User: The target is a PqqD family protein.

Target sequence: MLEINPTKKIQRIDKDVTETEVEGSVVLLHIENGQYYNFNKTGSDLWNGLAQPLSMNELVKLIVDKYSITTDDCQKDILVWLNDAFEHKLIQFVD

Starting nanobody, numbered sequentially along the chain: EVQLLESGGGLVQPGGSLRLSCAASGRTSELTAMAWFRQAPGKERELVSEIKSDGIINYADSVKGRFTISRDNSKNTLYLQMNSLKPEDTAVYYCNAQRERVGMTVSYWGQGTLVTVSS

This is the structural model for those sequences.
């Protein structure tokens, strides 16, 4: 699991993916590896939010504000999501 | 990374049987479900049956009582026993595997195996 600086900006990588939306949920096909990614409601919110540079702290605030949930479990879940998205080359750090 | 390879498709008469196999290789220990889907010409791909890592099995209504899904963990192989086949079962059958994580499901697909049920 990567150590992620909570203030460093992250942005999604739109290159090499095909995106569609099914019933409010994002589905991606990564052109190079042919793998499909289905995001649930929260994951879709993260993906959509990362159309612009956002930090982990800003992503946590986005989800906490939208769903009125506690920050502790939200942070853990977002960290797992971010690590998976980095592993699959769906997001990158930006300056 | 998971690779799926289907086999066992072919031409069979109505009322006949076939057994499909899907060999899984790669990082299979993290899979949360495996499934068979099918796609008939001009139709959407549909779920036929699934088996979850906790052992829960689901079938589409159209195949209940005729199809049996099973998994051999020692061979990392998923099976579909298809009995009492009907012409409407004609389709390309796809093996699917999923890794479900927080907020993201990664899906892996095989290339498919053709099943034709015809006199």
């Amino acid at each position: 699991m990567l150590e992620i600086n909570p203030t460093k900006k992250i942005q999604r990588i739109d290159k090499d993916v095909t995106e569609t939306e099914v019933e409010g949920s994002v589905v991606l096909l990564h052109i190079e590896n042919g793998q499909y990614y289905n995001f649930n409601k929260t994951g879709s919110d993260l993906w959509n939010g990362l159309a612009q540079p956002l930090s982990m702290n800003e992503l946590v605030k986005l989800i906490v504000d939208k769903y009125s949930i506690t920050t502790d479990d939200c942070q853990k879940d977002i960290l797992v999501w971010l690590n998976d998205a980095f592993e699959h080359k769906l997001i990158q750090f930006v300056d | 990374e998971v690779q799926l390879l289907e086999s066992g498709g072919g031409l069979v008469q109505p009322g006949g049987s076939l057994r499909l196999s899907c060999a899984a290789s790669g990082r299979t220990s993290e899979l949360t479900a495996m499934a068979w889907f099918r796609q008939a010409p001009g139709k959407e791909r549909e779920l036929v049956s699934e088996i979850k890592s906790d052992g829960i099995i689901n079938y589409a209504d159209s195949v209940k009582g005729r199809f049996t899904i099973s998994r051999d963990n020692s061979k990392n192989t998923l099976y579909l026993q298809m009995n009492s086949l009907k012409p409407e079962d004609t389709a390309v059958y796809y093996c699917n595997a999923q890794r479900e994580r927080v907020g993201m499901t990664v899906s892996y697909w095989g290339q498919g195996t053709l099943v034709t049920v015809s006199s």

Expert: All structures and effects on binding here are computed predictions, not measurements.

User: The binder's Arg101, in CDR3, lies against the target's Asp84 and forms a salt bridge with it. Does predicted binding rise after R101K?

Expert: Yes, it is predicted to rise, and this variant becomes the incumbent. Lys101 only grazes Asp84, while the binder's Arg99 takes over the salt bridge and its Met104 loses contact with the target's Tyr37. Lysine may suit this acidic patch by keeping the charge with less bulk.

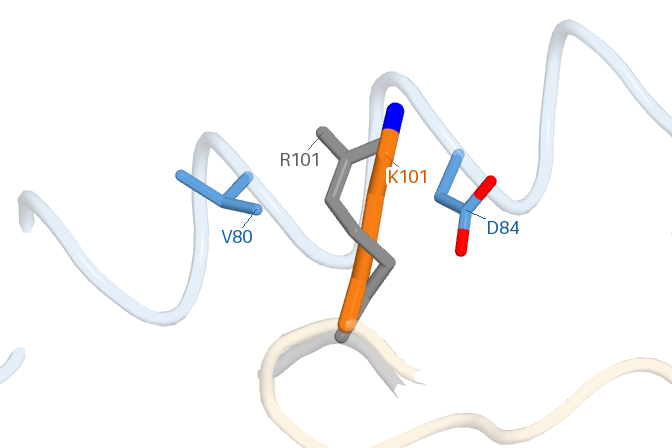
R101K near the target's Val80 and Asp84, with the old side chain gray, the new one orange and target residues blue. Here and below, any dashes link polar atoms that lie close in one sampled model; the discussion ignores those that don't recur across predictions.

User: I only have budget for expected improvements. Does S107D qualify? The binder's Ser107 shares a backbone hydrogen bond with Tyr36, on a target strand.

Expert: It doesn't; predicted binding drops sharply. The binder has no reliable placement, so there are no new contacts to read. Aspartate is a poor strand former and may upset the backbone pairing.

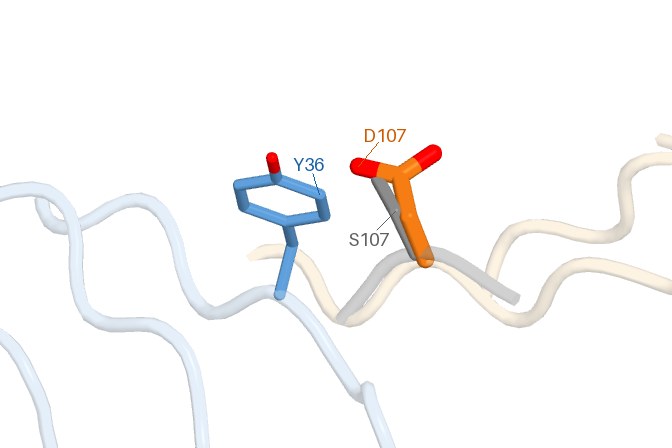
S107D beside the target's Tyr36.

User: The binder's Lys101 only brushes the target's Asp84. Is K101L a downgrade from the incumbent?

Expert: Yes, a large predicted downgrade, with no dependable bound structure. Even with little direct contact, a positive charge may matter beside this acidic helix, and leucine supplies none.

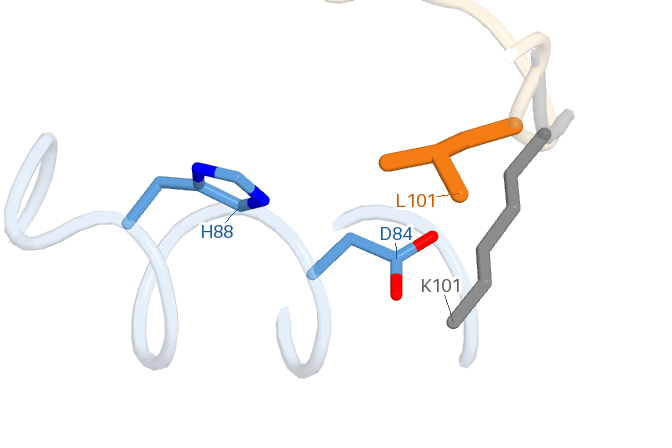
K101L with the target's Asp84 and His88.

User: Should I prioritize T105Y? The binder's Thr105 pairs its backbone with that of the target's Asn38.

Expert: No, deprioritize it; modelled binding falls steeply. The docking becomes uncertain, possibly because a large aromatic ring fits poorly where compact threonine sits along the strand.

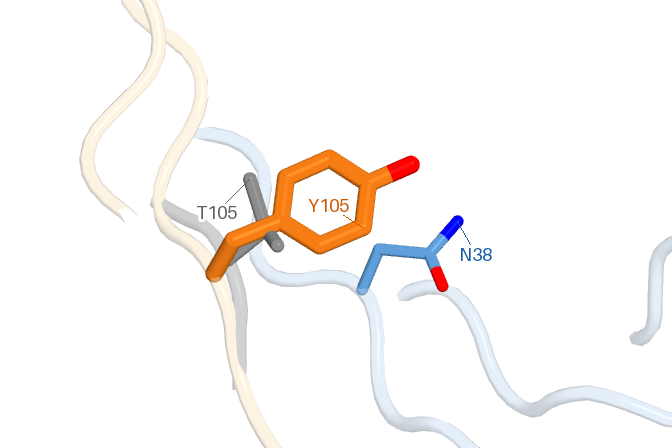
T105Y beside the target's Asn38.

User: The binder's Gly103 makes a backbone hydrogen bond to the target's Asn40, and its Tyr108 rests on the target's Gln35. Is binding expected to rise with G103D and Y108E together?

Expert: No, it is expected to fall a long way, and no convincing complex emerges. Both edits add negative charge toward a site that already carries acidic residues, which may be unfavorable, but their effects cannot be separated.

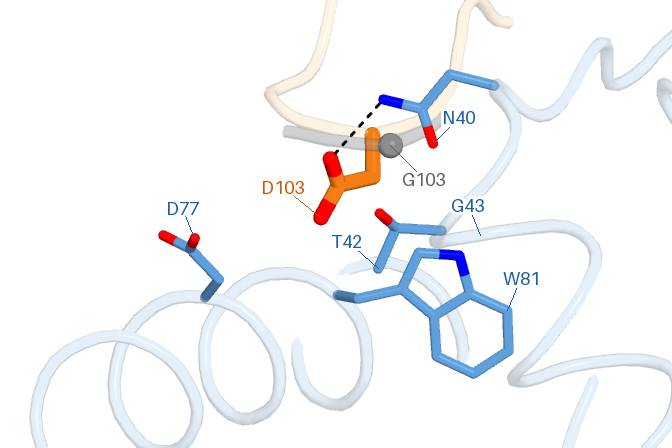
G103D among the target's Asn40, Thr42, Gly43, Asp77 and Trp81.

User: Y108P also replaces the binder's ring against the target's Gln35. Does it earn a place in my budget?

Expert: It doesn't; computed binding goes far down, leaving the binder's position unresolved. Proline removes the aromatic surface and constrains the backbone, which could distort the neighboring strand pairing.

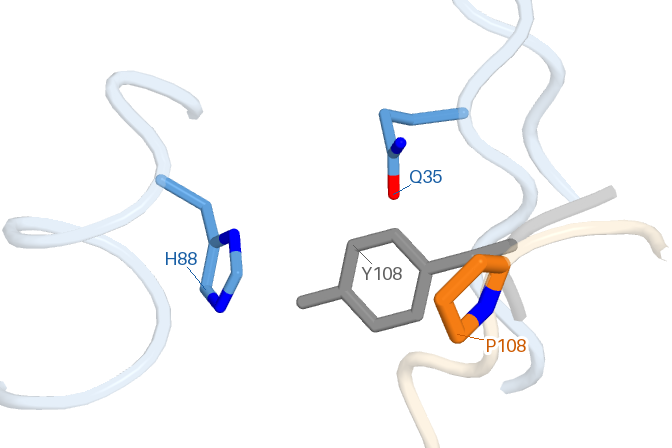
Y108P with the target's Gln35 and His88.

User: The binder's Thr105 and Ser107 bond to the target's backbone at Asn38 and Tyr36, respectively. Should T105N with S107D count as a downgrade?

Expert: Yes, a severe predicted downgrade, with no trustworthy structure to inspect. S107D alone already does comparable harm, so this says little about asparagine at binder position 105.

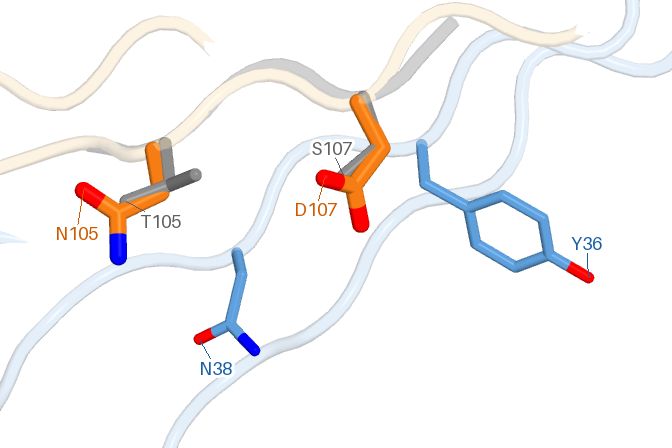
T105N and S107D beside the target's Tyr36 and Asn38.

User: Does K101Q with G103L deserve priority? The binder's Lys101 skims the target's Asp84, and its Gly103 bonds to the backbone of the target's Asn40.

Expert: No, predicted binding falls, and the bound arrangement is uncertain. Losing the charge at binder position 101 would fit the K101L result, though the new leucine could also contribute.

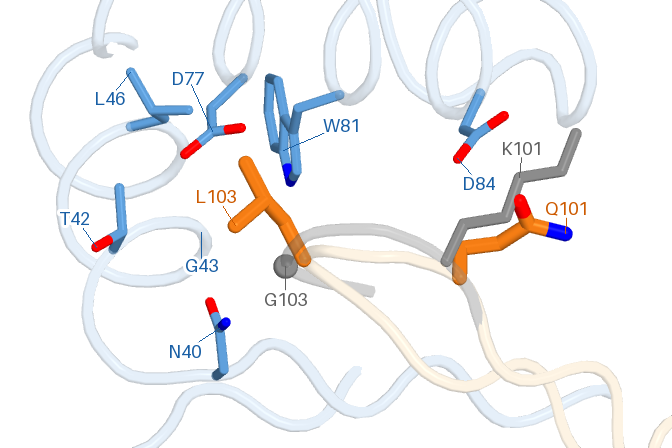
G103L and K101Q with target residues including Asn40, Leu46, Trp81 and Asp84.

User: The binder's Ser107 holds the target's Tyr36 through the backbone alone. Determine whether modelled binding rises after S107L.

Expert: Yes, modelled binding rises, and S107L joins R101K in the incumbent. Leu107 keeps the hydrogen bond and lays its side chain across the target's Tyr36, Tyr37 and Asn38. Unlike aspartate, it can probably cover this aromatic stretch without the cost of burying a charge.

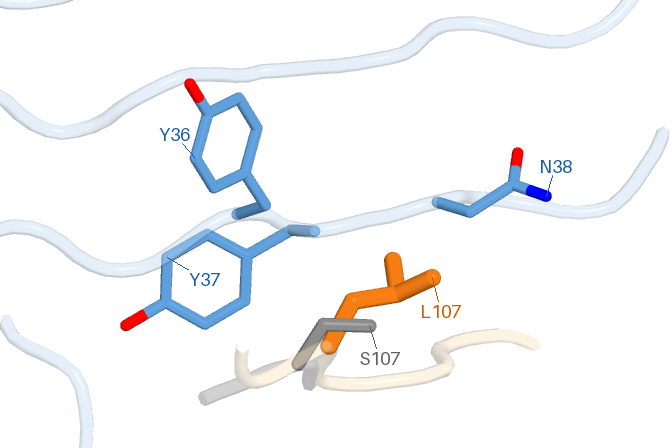
S107L beside the target's Tyr36, Tyr37 and Asn38.

User: Does G103F qualify for the budget? The binder's Gly103 offers just its backbone bond to the target's Asn40.

Expert: It doesn't; predicted binding goes down. Phe103 keeps that bond and meets the target's Asn40, Thr42, Asp77, Val80 and Trp81. The binder's Lys101 gains salt bridges to the target's Asp84 and Glu87, while its Arg99 loses the one to Asp84. The binder's Val102 and Met104 also let go of the target's Asp77 and Ala85, respectively. Fitting the ring into this incumbent may cost more than it returns.

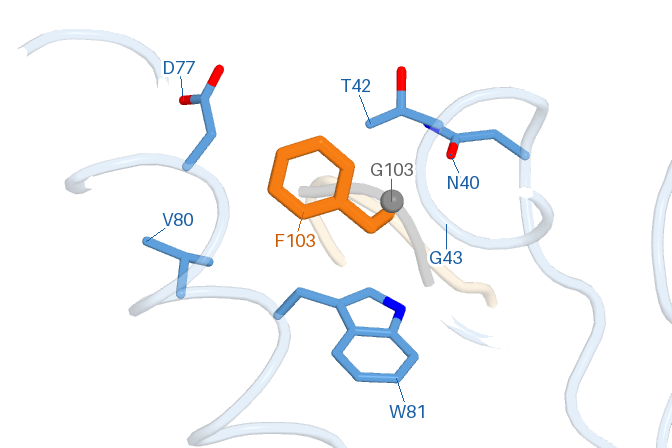
G103F among the target's Asn40, Thr42, Asp77, Val80 and Trp81.

User: Is T105V a step down from the incumbent, whose Thr105 has a backbone bond to the target's Asn38?

Expert: Yes, a predicted step down. Val105 preserves the bond, but the binder's Leu107 loses touch with the target's Tyr37 and Asn38. Valine is close to threonine in shape, which suggests that the hydroxyl is useful beside polar Asn38.

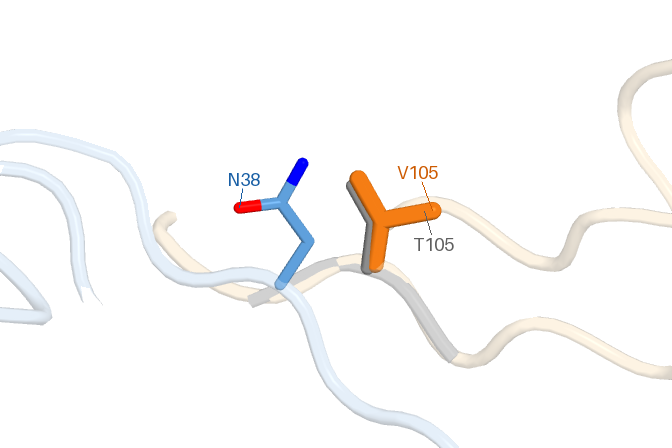
T105V beside the target's Asn38.

User: Should I prioritize T105I, at that same binder threonine opposite the target's Asn38?

Expert: No, expected binding falls. Again the backbone bond survives while the binder's Leu107 comes away from the target's Tyr37 and Asn38. A branched, strand-friendly side chain seems insufficient here without threonine's polarity.

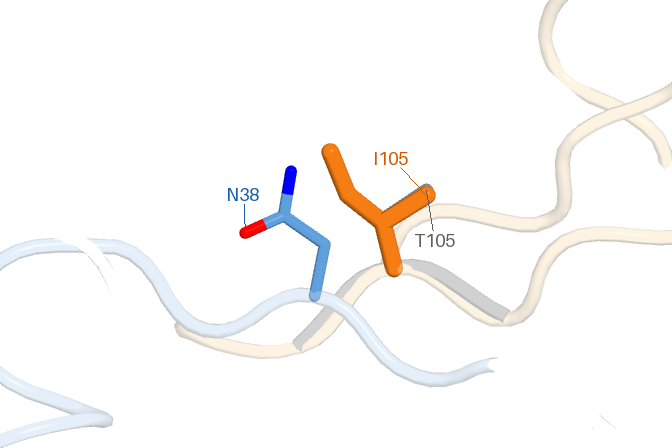
T105I beside the target's Asn38.

User: The binder's Gly103 bonds to the target's Asn40, while its Leu107 bonds to the target's Tyr36 and covers the strand through Asn38. Does predicted binding rise with G103F plus L107G?

Expert: Yes, it is predicted to rise, so the incumbent now carries Lys101, Phe103 and Gly107. Both backbone bonds persist, and the ring meets the same target residues as with G103F alone. Leucine's side-chain contacts vanish, but the binder's Asn96 and Gln98 now hydrogen-bond to the target's Tyr36.

Since Phe103 loses ground alongside Leu107, its value depends on context. Glycine may give CDR3 room to seat the ring and close in on Tyr36, although no variant shows what L107G does alone.

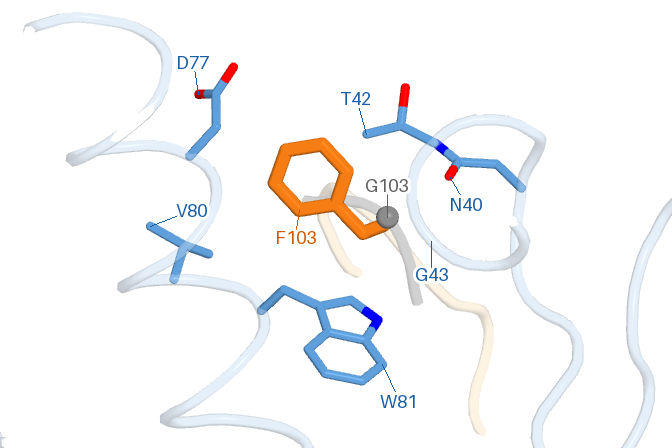
G103F with the target's Asn40, Thr42, Asp77, Val80 and Trp81.

User: The binder's Val102 now touches the target's Val80 and makes a backbone hydrogen bond to the target's Asn40. Does V102A make the cut?

Expert: It doesn't; computed binding declines. Ala102 keeps the hydrogen bond, but both it and the binder's Phe103 lose Val80, even as the binder's Met104 gains contact with the target's Trp81. Alanine is probably too short to cover this hydrophobic spot on the helix.

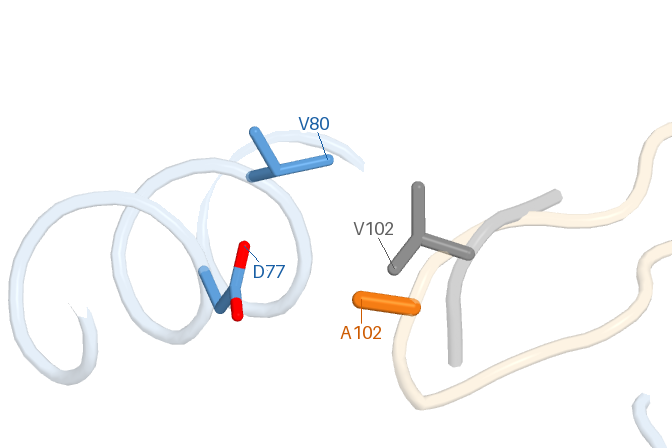
V102A near the target's Asp77 and Val80.

User: The binder's Arg99 hydrogen-bonds to the target's His88, and its Val106 sits against the target's Tyr37 and His88. Would R99V with V106I be a downgrade?

Expert: No, a predicted upgrade, and both edits enter the incumbent. Val99 has no consistent contact with the target, while Ile106 keeps Tyr37 and His88. The binder's Phe103 now reaches the target's Leu46 and Ile78, and its Val102 trades the bond to the target's Asn40 for contact with Asp77. The binder's Lys101 gives up its links to the target's Glu87 and His88.

Deeper hydrophobic seating may outweigh the lost polar interactions, but neither edit can take the credit alone.

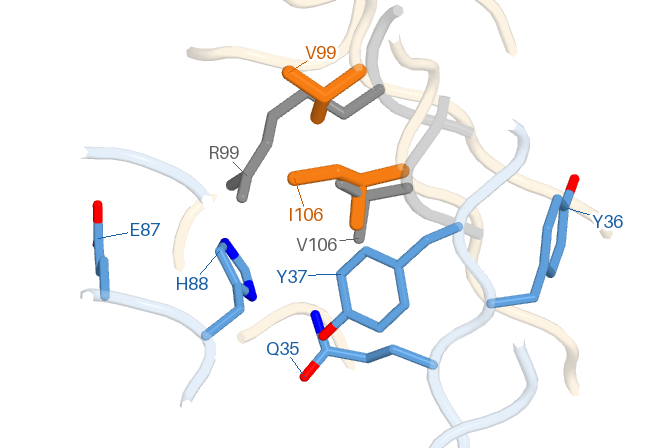
V106I and R99V with the target's Gln35, Tyr36, Tyr37, Glu87 and His88.

User: The binder's Ile106 nestles against the target's Tyr37 and His88. Should I put I106Y high on my list?

Expert: No, predicted binding falls sharply. Tyr106 touches the same residues, but the binder's Lys101 no longer lies against the target's Asp84. The binder's Val102 also leaves the target's Asp77 and Val80, though it regains its bond to Asn40. The larger ring may lever CDR3 away from the helix.

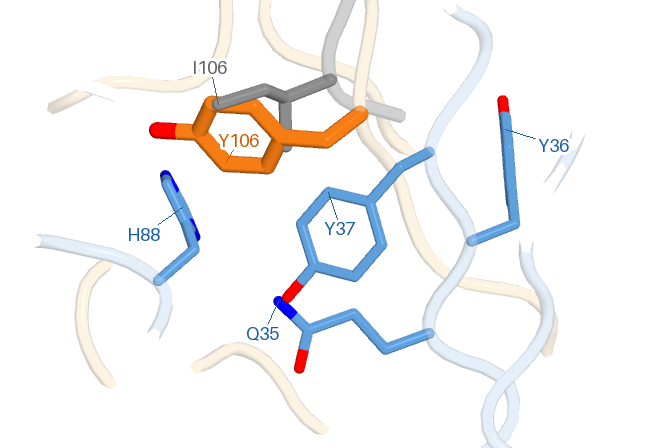
I106Y with the target's Gln35, Tyr36, Tyr37 and His88.

User: Which design is best overall?

Expert: The incumbent carrying R99V, R101K, G103F, V106I and S107G. It is predicted to bind far better than the start, with moderate confidence in its modelled interface.

Final sequence: EVQLLESGGGLVQPGGSLRLSCAASGRTSELTAMAWFRQAPGKERELVSEIKSDGIINYADSVKGRFTISRDNSKNTLYLQMNSLKPEDTAVYYCNAQVEKVFMTIGYWGQGTLVTVSS

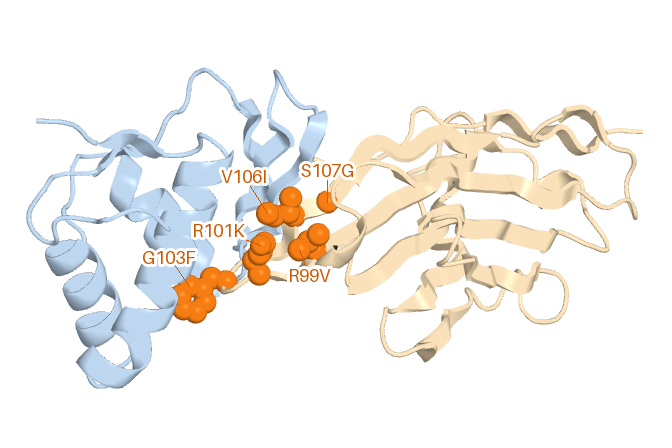
The whole final complex, with the target pale blue, the binder pale orange and side chains that differ from the start as orange spheres.

User: What does this target want from a binder?

Expert: The predictions favor a CDR3 that runs along the target's strand and adjoining loop, with binder positions 103, 105 and 107 bonded to the backbone of the target's Asn40, Asn38 and Tyr36. Threonine is the best of the residues tried at 105. At 107, leucine helps alongside Gly103, whereas glycine is preferred alongside Phe103.

They also favor well-sized hydrophobic side chains facing the target's helices: valine at binder position 102 against the target's Val80, phenylalanine at 103 among its Leu46, Ile78 and Trp81, and isoleucine at 106, tried only with Val99, against its His88. Lysine is preferred at binder position 101, near the target's Asp84. The binder's Arg27, Asn96, Gln98, Met104 and Trp109 also make contacts, but no variant tests them.

The predictions argue against neutralizing binder position 101, shrinking 102, putting tyrosine at 105 or 106, placing aspartate at 107, or replacing Tyr108 with proline. Added contacts alone do not guarantee a predicted gain, so a bulky side chain is best judged together with the rest of its loop.